The binder covers a mostly loop-built surface of the toxin CcdB, edged by short stretches of helix and strand and mixing charged, polar and hydrophobic side chains.

Target sequence: MQFIVYQYKRASHYKMFVDVQSDIVETPKRRMVIPLIESHHLSEKVNKTLFPLIRIDSEDYRLMTTELSSVPAEVIGEAIADLGDYADEIKDAINLMFWGI

Starting minibinder, 92 residues: NAALIAALERFIAVDEELLEAAAANPNPRRARLRRFFRRDARRFIREDRQRIRALRRGETPPPGDGFPPDATEEMVREAIDQAEGIIELLRQ

This is the structural model for those sequences.
Amino acid sequence: MQFIVYQYKRASHYKMFVDVQSDIVETPKRRMVIPLIESHHLSEKVNKTLFPLIRIDSEDYRLMTTELSSVPAEVIGEAIADLGDYADEIKDAINLMFWGI
Amino acid sequence: NAALIAALERFIAVDEELLEAAAANPNPRRARLRRFFRRDARRFIREDRQRIRALRRGETPPPGDGFPPDATEEMVREAIDQAEGIIELLRQ
């Protein structure tokens, strides 16, 4: 589901991921996702529009927008959070990555 | 399962390559990220070896390595693909 954060059901170097694919767009057994990493692993000098800060359960994460990928449904684990309140920031990051705007 | 063990051996090899990529220092602004990925790759190499040993004995793998007990080759391949992407990220 779009803007839902999930756990990985396999070993992952990233903590978790957010589904960014529109719920209207159907793809066989795959979803387009962006990984999340704890913000303290990144320099404070990163582009904050491209790597927006996202707070989940009292911890700060960065959206690793440049690492957008597709994943098979098989590796989509438990839902952790809903990032609907971050939708504009996530869309701005994706637009910056693809269109420079 | 011999195919699953072979996939896990490849995941170890990719994480060993990740260790080498993280040891290089082409971008000092990524030092914390390199240290994080290096530490995490060492953990996965250890955990993958533990899973391989359990599978060879016909035992249930120990929990906590991020894979379910019934992990598939596809799950391992997706972990490999992620690690390869991180290697490319670290080489930039």

All structures and changes in binding here are computed, not measured.

Does aspartate in place of Glu78, in the binder's third helix, change predicted affinity?

Result: Predicted affinity rises, and this design becomes the running best. Glu78 forms a salt bridge with target Arg30 and touches Pro72 and Val75. The shorter aspartate keeps Pro72 but pairs with target Arg10, apparently a better partner.

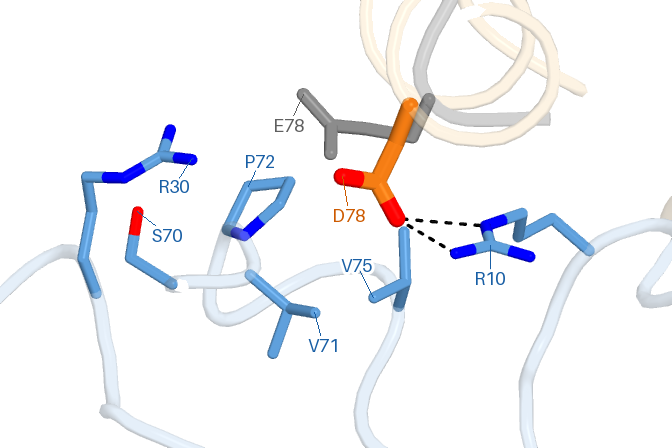
Glu78 (gray) to aspartate (orange), with target residues including Arg10, Arg30 and Pro72 in blue. Each close-up shows one of several predicted models, with close polar atoms joined by dashes; the discussion ignores those that don't recur across predictions.

What does phenylalanine in place of Met75, in the same helix, do?

Result: The modelled interaction gets much weaker. Methionine rests against target Glu74 and Val75. The variant has no reliable placement, so a poor fit of the rigid ring is only a guess.

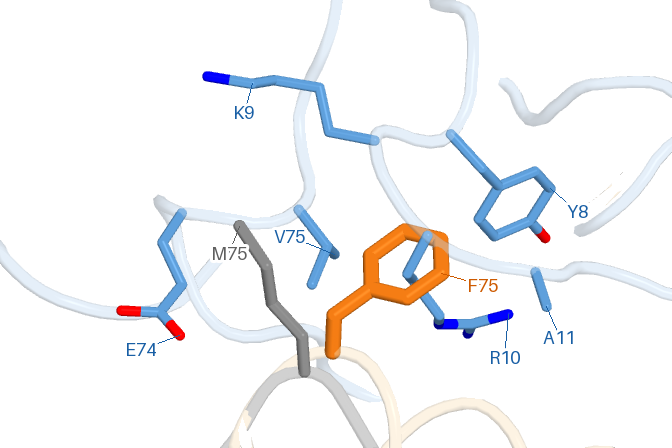
Met75 to phenylalanine, overlaid on the earlier pose near target Glu74 and Val75.

How does asparagine in place of Phe44, in the binder's second helix, fare?

Result: Predicted affinity falls steeply. Phe44 covers target Ala11, Ser12 and His13. A small polar amide probably cannot replace that broad surface, though the variant's position is uncertain.

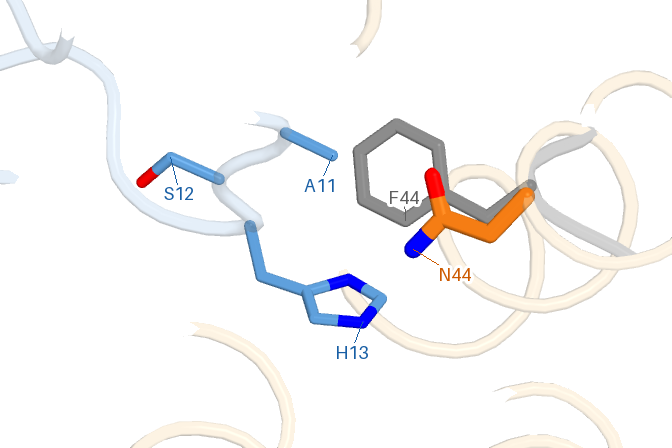
Phe44 to asparagine, overlaid on the earlier pose beside target Ala11, Ser12 and His13.

What about tyrosine in place of Leu18, in the binder's first helix?

Result: The modelled interaction weakens greatly. Leucine lies against target His13, where a larger, hydroxyl-bearing ring may not fit. No trustworthy complex emerges to confirm this.

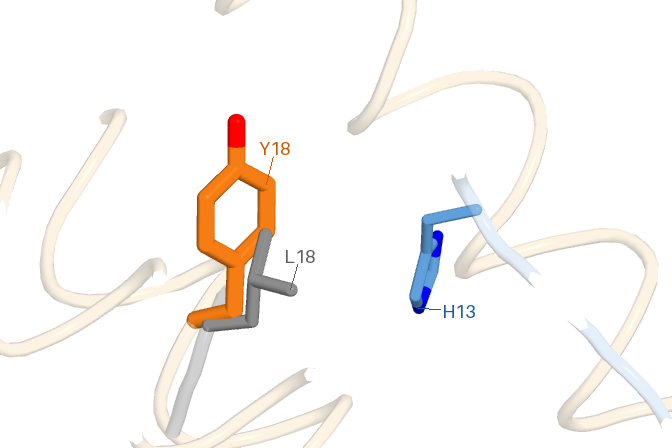
Leu18 to tyrosine, overlaid on the earlier pose beside target His13.

What follows from glutamate in place of Phe67, in a binder loop?

Result: Predicted affinity holds about level, and the running best stands. Glutamate keeps the ring's contact with target Ala11 but not Arg10. Binder Gly66 loses its backbone hydrogen bonds to both, and Gln82 its bond to Arg10. New packing may compensate: binder Pro68 meets Arg10, and Met75 meets target Lys9 and Arg10.

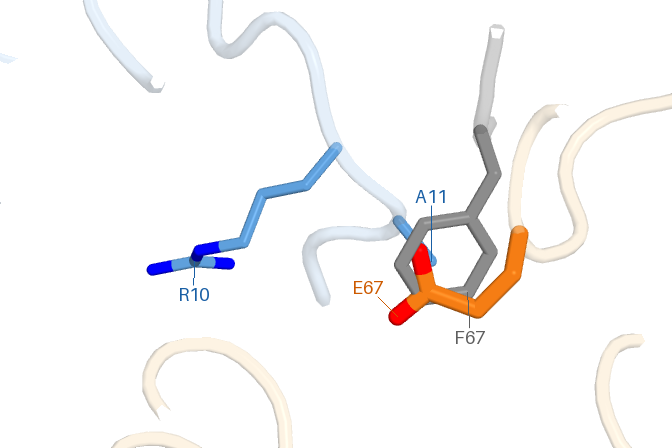
Phe67 to glutamate, with target Arg10 and Ala11.

How does glutamate in place of Asp15, in the binder's first helix, compare?

Result: Predicted affinity falls sharply. Aspartate hydrogen-bonds to target His13. Glutamate keeps the charge, so its extra length may spoil the geometry, but the variant cannot be placed with confidence.

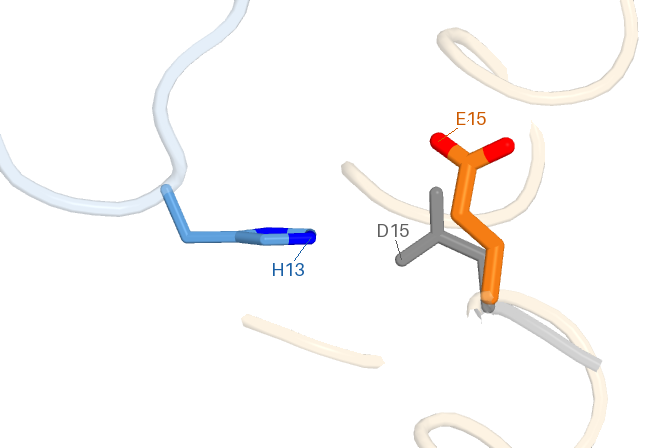
Asp15 to glutamate, overlaid on the earlier pose beside target His13.

What happens with leucine in place of Glu74, in the binder's third helix?

Result: The modelled interaction gets stronger, and Leu74 joins Asp78 in the running best. Both side chains touch target Pro72 and the target's own Glu74. Leucine keeps that packing while presumably relieving repulsion between the acids.

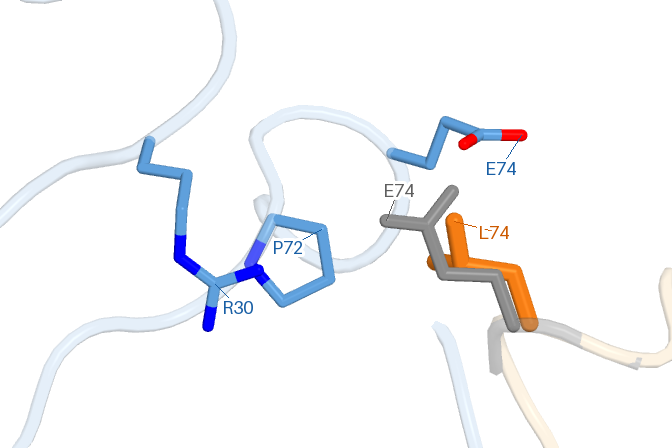
Binder Glu74 to leucine, with target Arg30, Pro72 and Glu74.

What does alanine in place of the binder's Asp78 do?

Result: Predicted affinity falls a long way. Alanine still touches target Pro72, and its backbone hydrogen-bonds to Arg10, but the salt bridge and the packing against Arg10 and Val75 vanish. Binder Arg32 and Phe37 also lose contacts. A short acid facing Arg10 seems to suit this position.

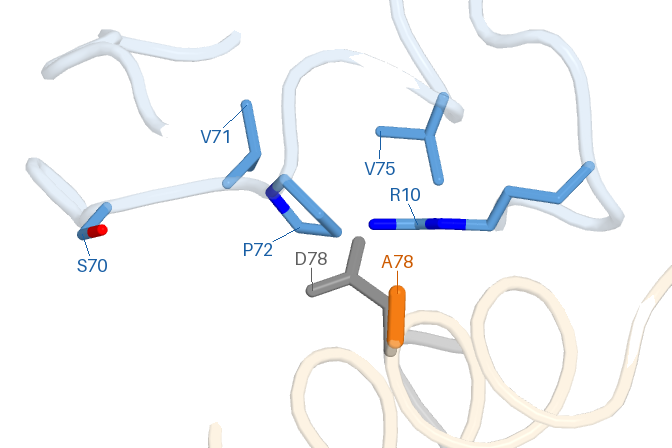
Asp78 to alanine, with target Arg10, Pro72 and Val75.

How does a design with aspartate in place of Met75 fare?

Result: The modelled interaction becomes far weaker, with no dependable structure. An acid would plausibly be repelled by target Glu74 and pack poorly against Val75. Together with the phenylalanine design, this suggests a preference for methionine's flexible, nonpolar chain.

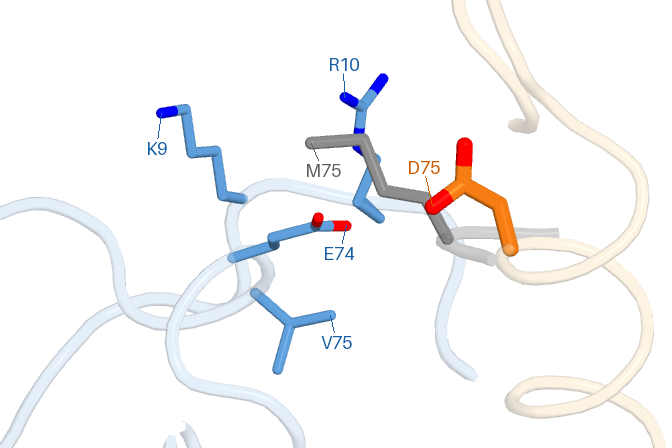
Met75 to aspartate, with target Lys9, Arg10, Glu74 and Val75.

What comes of leucine in place of Ile86, in the binder's third helix?

Result: Predicted affinity falls. Both isomers sit against target His13 and Tyr14, so the contacts do not explain the difference.

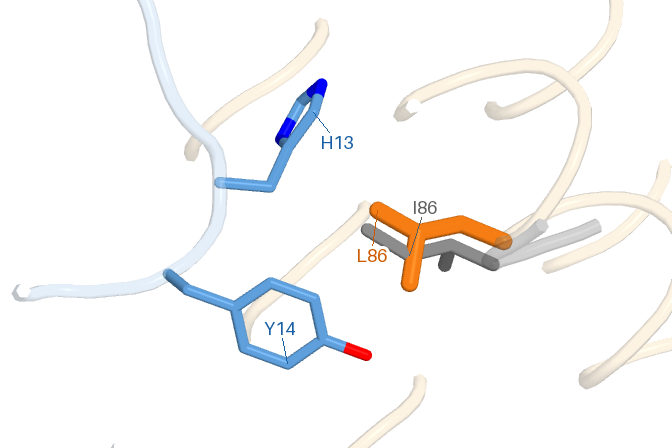
Ile86 to leucine, with target His13 and Tyr14.

What about asparagine in place of Leu33, in the binder's second helix?

Result: The modelled interaction gets much weaker. The backbone hydrogen bond to target His41 survives, but packing against Leu42 goes, and binder Arg32 and Phe37 shed contacts too. Leucine's hydrophobic contact probably helps seat this stretch of helix.

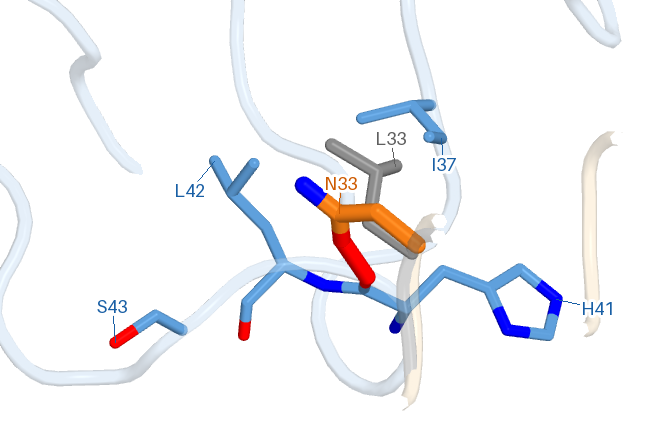
Leu33 to asparagine, with target His41 and Leu42.

Does alanine in place of Phe36, a turn further along, make a difference?

Result: Predicted affinity is essentially unchanged, and the substitution is not kept. Alanine retains the ring's contact with target His41 but not Ile37, while binder Arg32 loses its bonds to target Leu42 and Glu44. The ring appears dispensable, perhaps because binder Phe37 also covers Ile37.

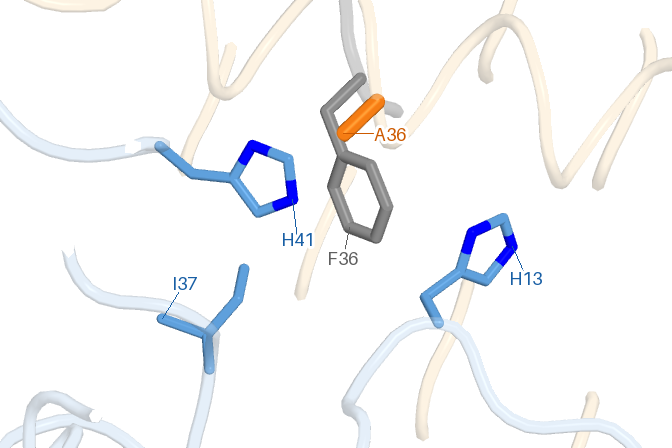
Phe36 to alanine, with target Ile37 and His41.

What does lysine in place of Arg29, in a binder loop, do?

Result: The modelled interaction stays about as strong, and the running best keeps arginine. Arg29 lies near the like-charged target Lys45, whereas lysine only grazes Ser43. Neither seems to contribute much.

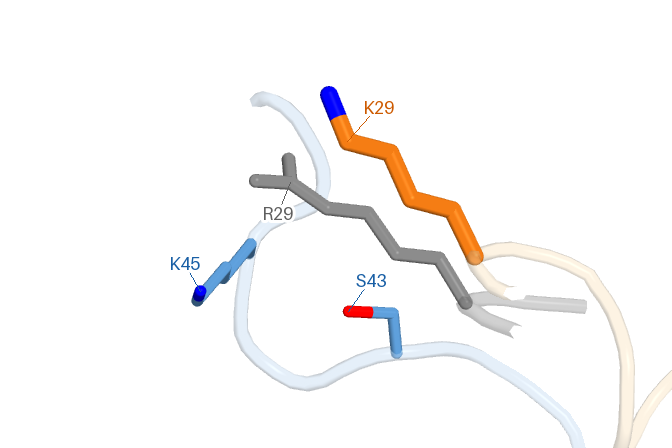
Arg29 to lysine, with target Ser43 and Lys45.

How does lysine in place of Gln82, in the binder's third helix, compare?

Result: Predicted affinity falls heavily. Glutamine hydrogen-bonds to target Arg10, Ser12 and the His13 backbone, and leans on Tyr14. Lysine turns instead to target Ser69 and the Ser70 backbone, bringing positive charge near Arg10. The lost network and the repulsion probably both matter.

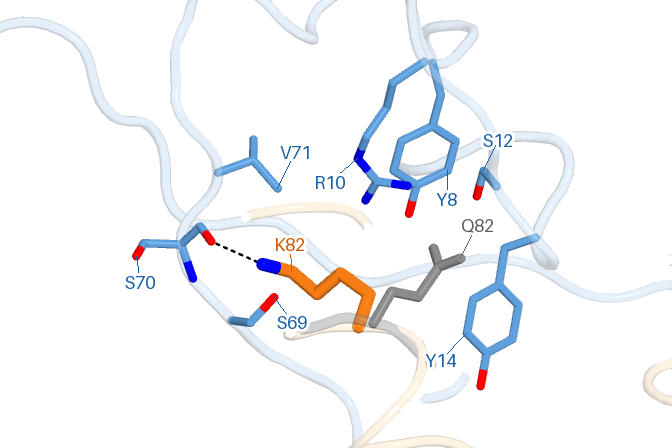
Gln82 to lysine, with target Arg10, Ser12, Ser69 and Ser70.

What happens with isoleucine in place of Arg32, in the binder's second helix?

Result: The modelled interaction weakens sharply. Arginine hydrogen-bonds to the target backbone at His40 and Leu42 and forms a salt bridge with Glu44. Isoleucine keeps only the packing against His41, and binder Phe37 leaves target Ile37. The missing polar tip is the likely cause.

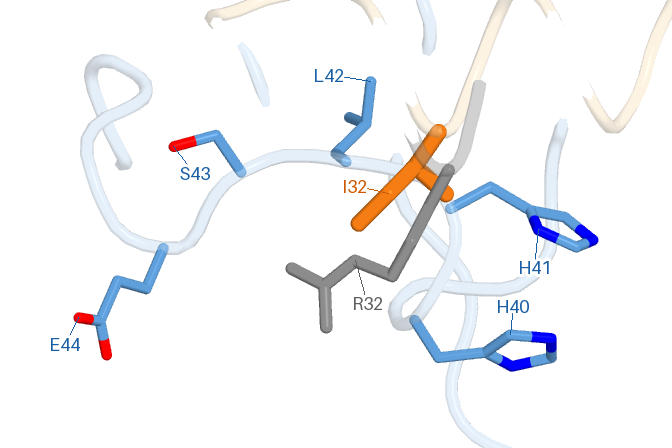
Arg32 to isoleucine, with target His40, His41, Leu42 and Glu44.

What follows from arginine in place of the binder's Gln82?

Result: There is a large fall in predicted affinity, and no credible bound arrangement. Like lysine, arginine is probably too long and too positive to reproduce glutamine's hydrogen bonds beside target Arg10.

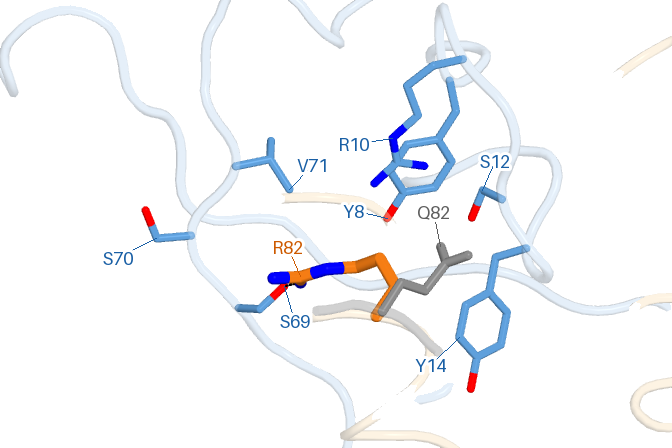
Gln82 to arginine, overlaid on the earlier pose near target Arg10, Ser12 and Tyr14.

How does tryptophan in place of Pro68, in a binder loop, fare?

Result: The modelled interaction gets far weaker. Proline merely brushes target Lys9, while tryptophan spreads over Lys9, Arg10 and Ala11, and binder Met75 gains contacts too. However, binder Gly66 loses its backbone bond to Arg10, and Phe67 leaves Ala11. Trading rigid proline for bulk may distort the loop.

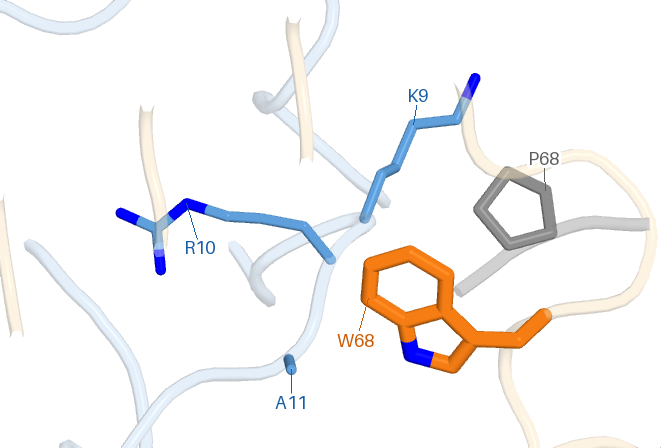
Pro68 to tryptophan, with target Lys9, Arg10 and Ala11.

What about aspartate in place of the binder's Gln82?

Result: Predicted affinity falls steeply. Aspartate gains a salt bridge with target Arg10 but abandons Ser12, His13 and Tyr14, and binder Arg32 parts from target Glu44. Since either charge fares badly here, glutamine's reach and hydrogen-bonding pattern appear to be what counts.

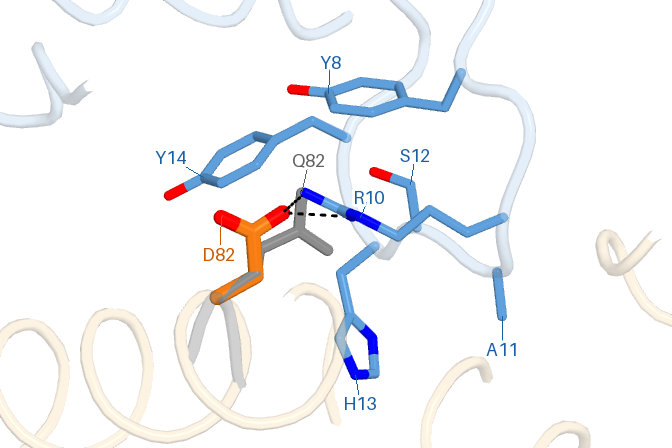
Gln82 to aspartate, with target Arg10, Ser12, His13 and Tyr14.

What does aspartate in place of Phe37, in the binder's second helix, do?

Result: The modelled interaction gets weaker. Phenylalanine nestles against target His13, Tyr14 and Ile37, whereas aspartate scarcely reaches His41. The contacts nearby rearrange: binder Arg32 exchanges its hold on target His40, His41 and Leu42 for a backbone bond to Ser43, and binder Arg34 engages His41 and Ser43. A charge seems ill suited to this aromatic, hydrophobic patch.

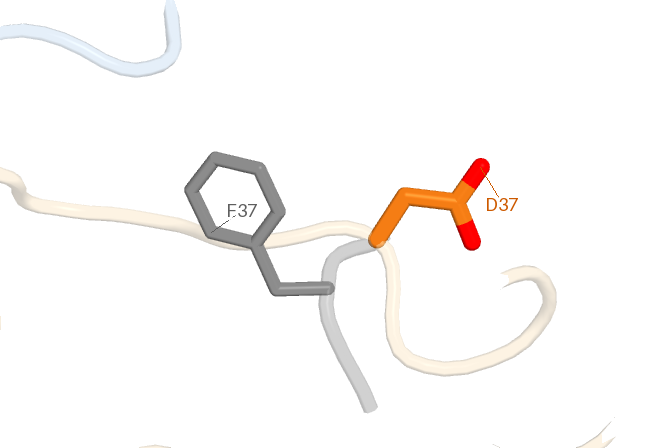
Phe37 to aspartate, with the earlier binder overlaid on the new pose and no target residue near enough to draw.

The best design overall carries aspartate in place of Glu78 and leucine in place of Glu74, and its predicted affinity exceeds that of the start.

Final sequence: NAALIAALERFIAVDEELLEAAAANPNPRRARLRRFFRRDARRFIREDRQRIRALRRGETPPPGDGFPPDATELMVRDAIDQAEGIIELLRQ

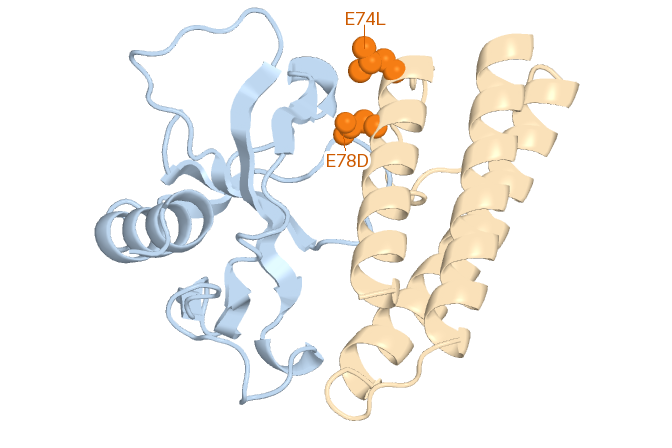
The final complex, target pale blue and binder pale orange, with binder Leu74 and Asp78 as orange spheres.

The predictions favor a binder that closely surrounds the target loop from Arg10 to Tyr14. On the binder, that means a short acid at 78 facing target Arg10, glutamine at 82 for its hydrogen bonds, and aspartate at 15 beside target His13, with nonpolar packing from binder Leu18, Phe37, Phe44 and Ile86. Against the target stretch from His40 to Glu44, they favor arginine at binder position 32 and leucine at 33. Near target Pro72, Glu74 and Val75, they favor uncharged chains: leucine at 74 and methionine at 75.

Binder positions 29, 36 and 67 tolerate the substitutions tried. The predictions disfavor acids near target Glu74, either charge at 82, small polar replacements at 33, 37 and 44, and bulky rings at 18, 68 and 75. Even conservative substitutions at 15 and 86 lower predicted affinity, so shape seems to matter alongside chemical class.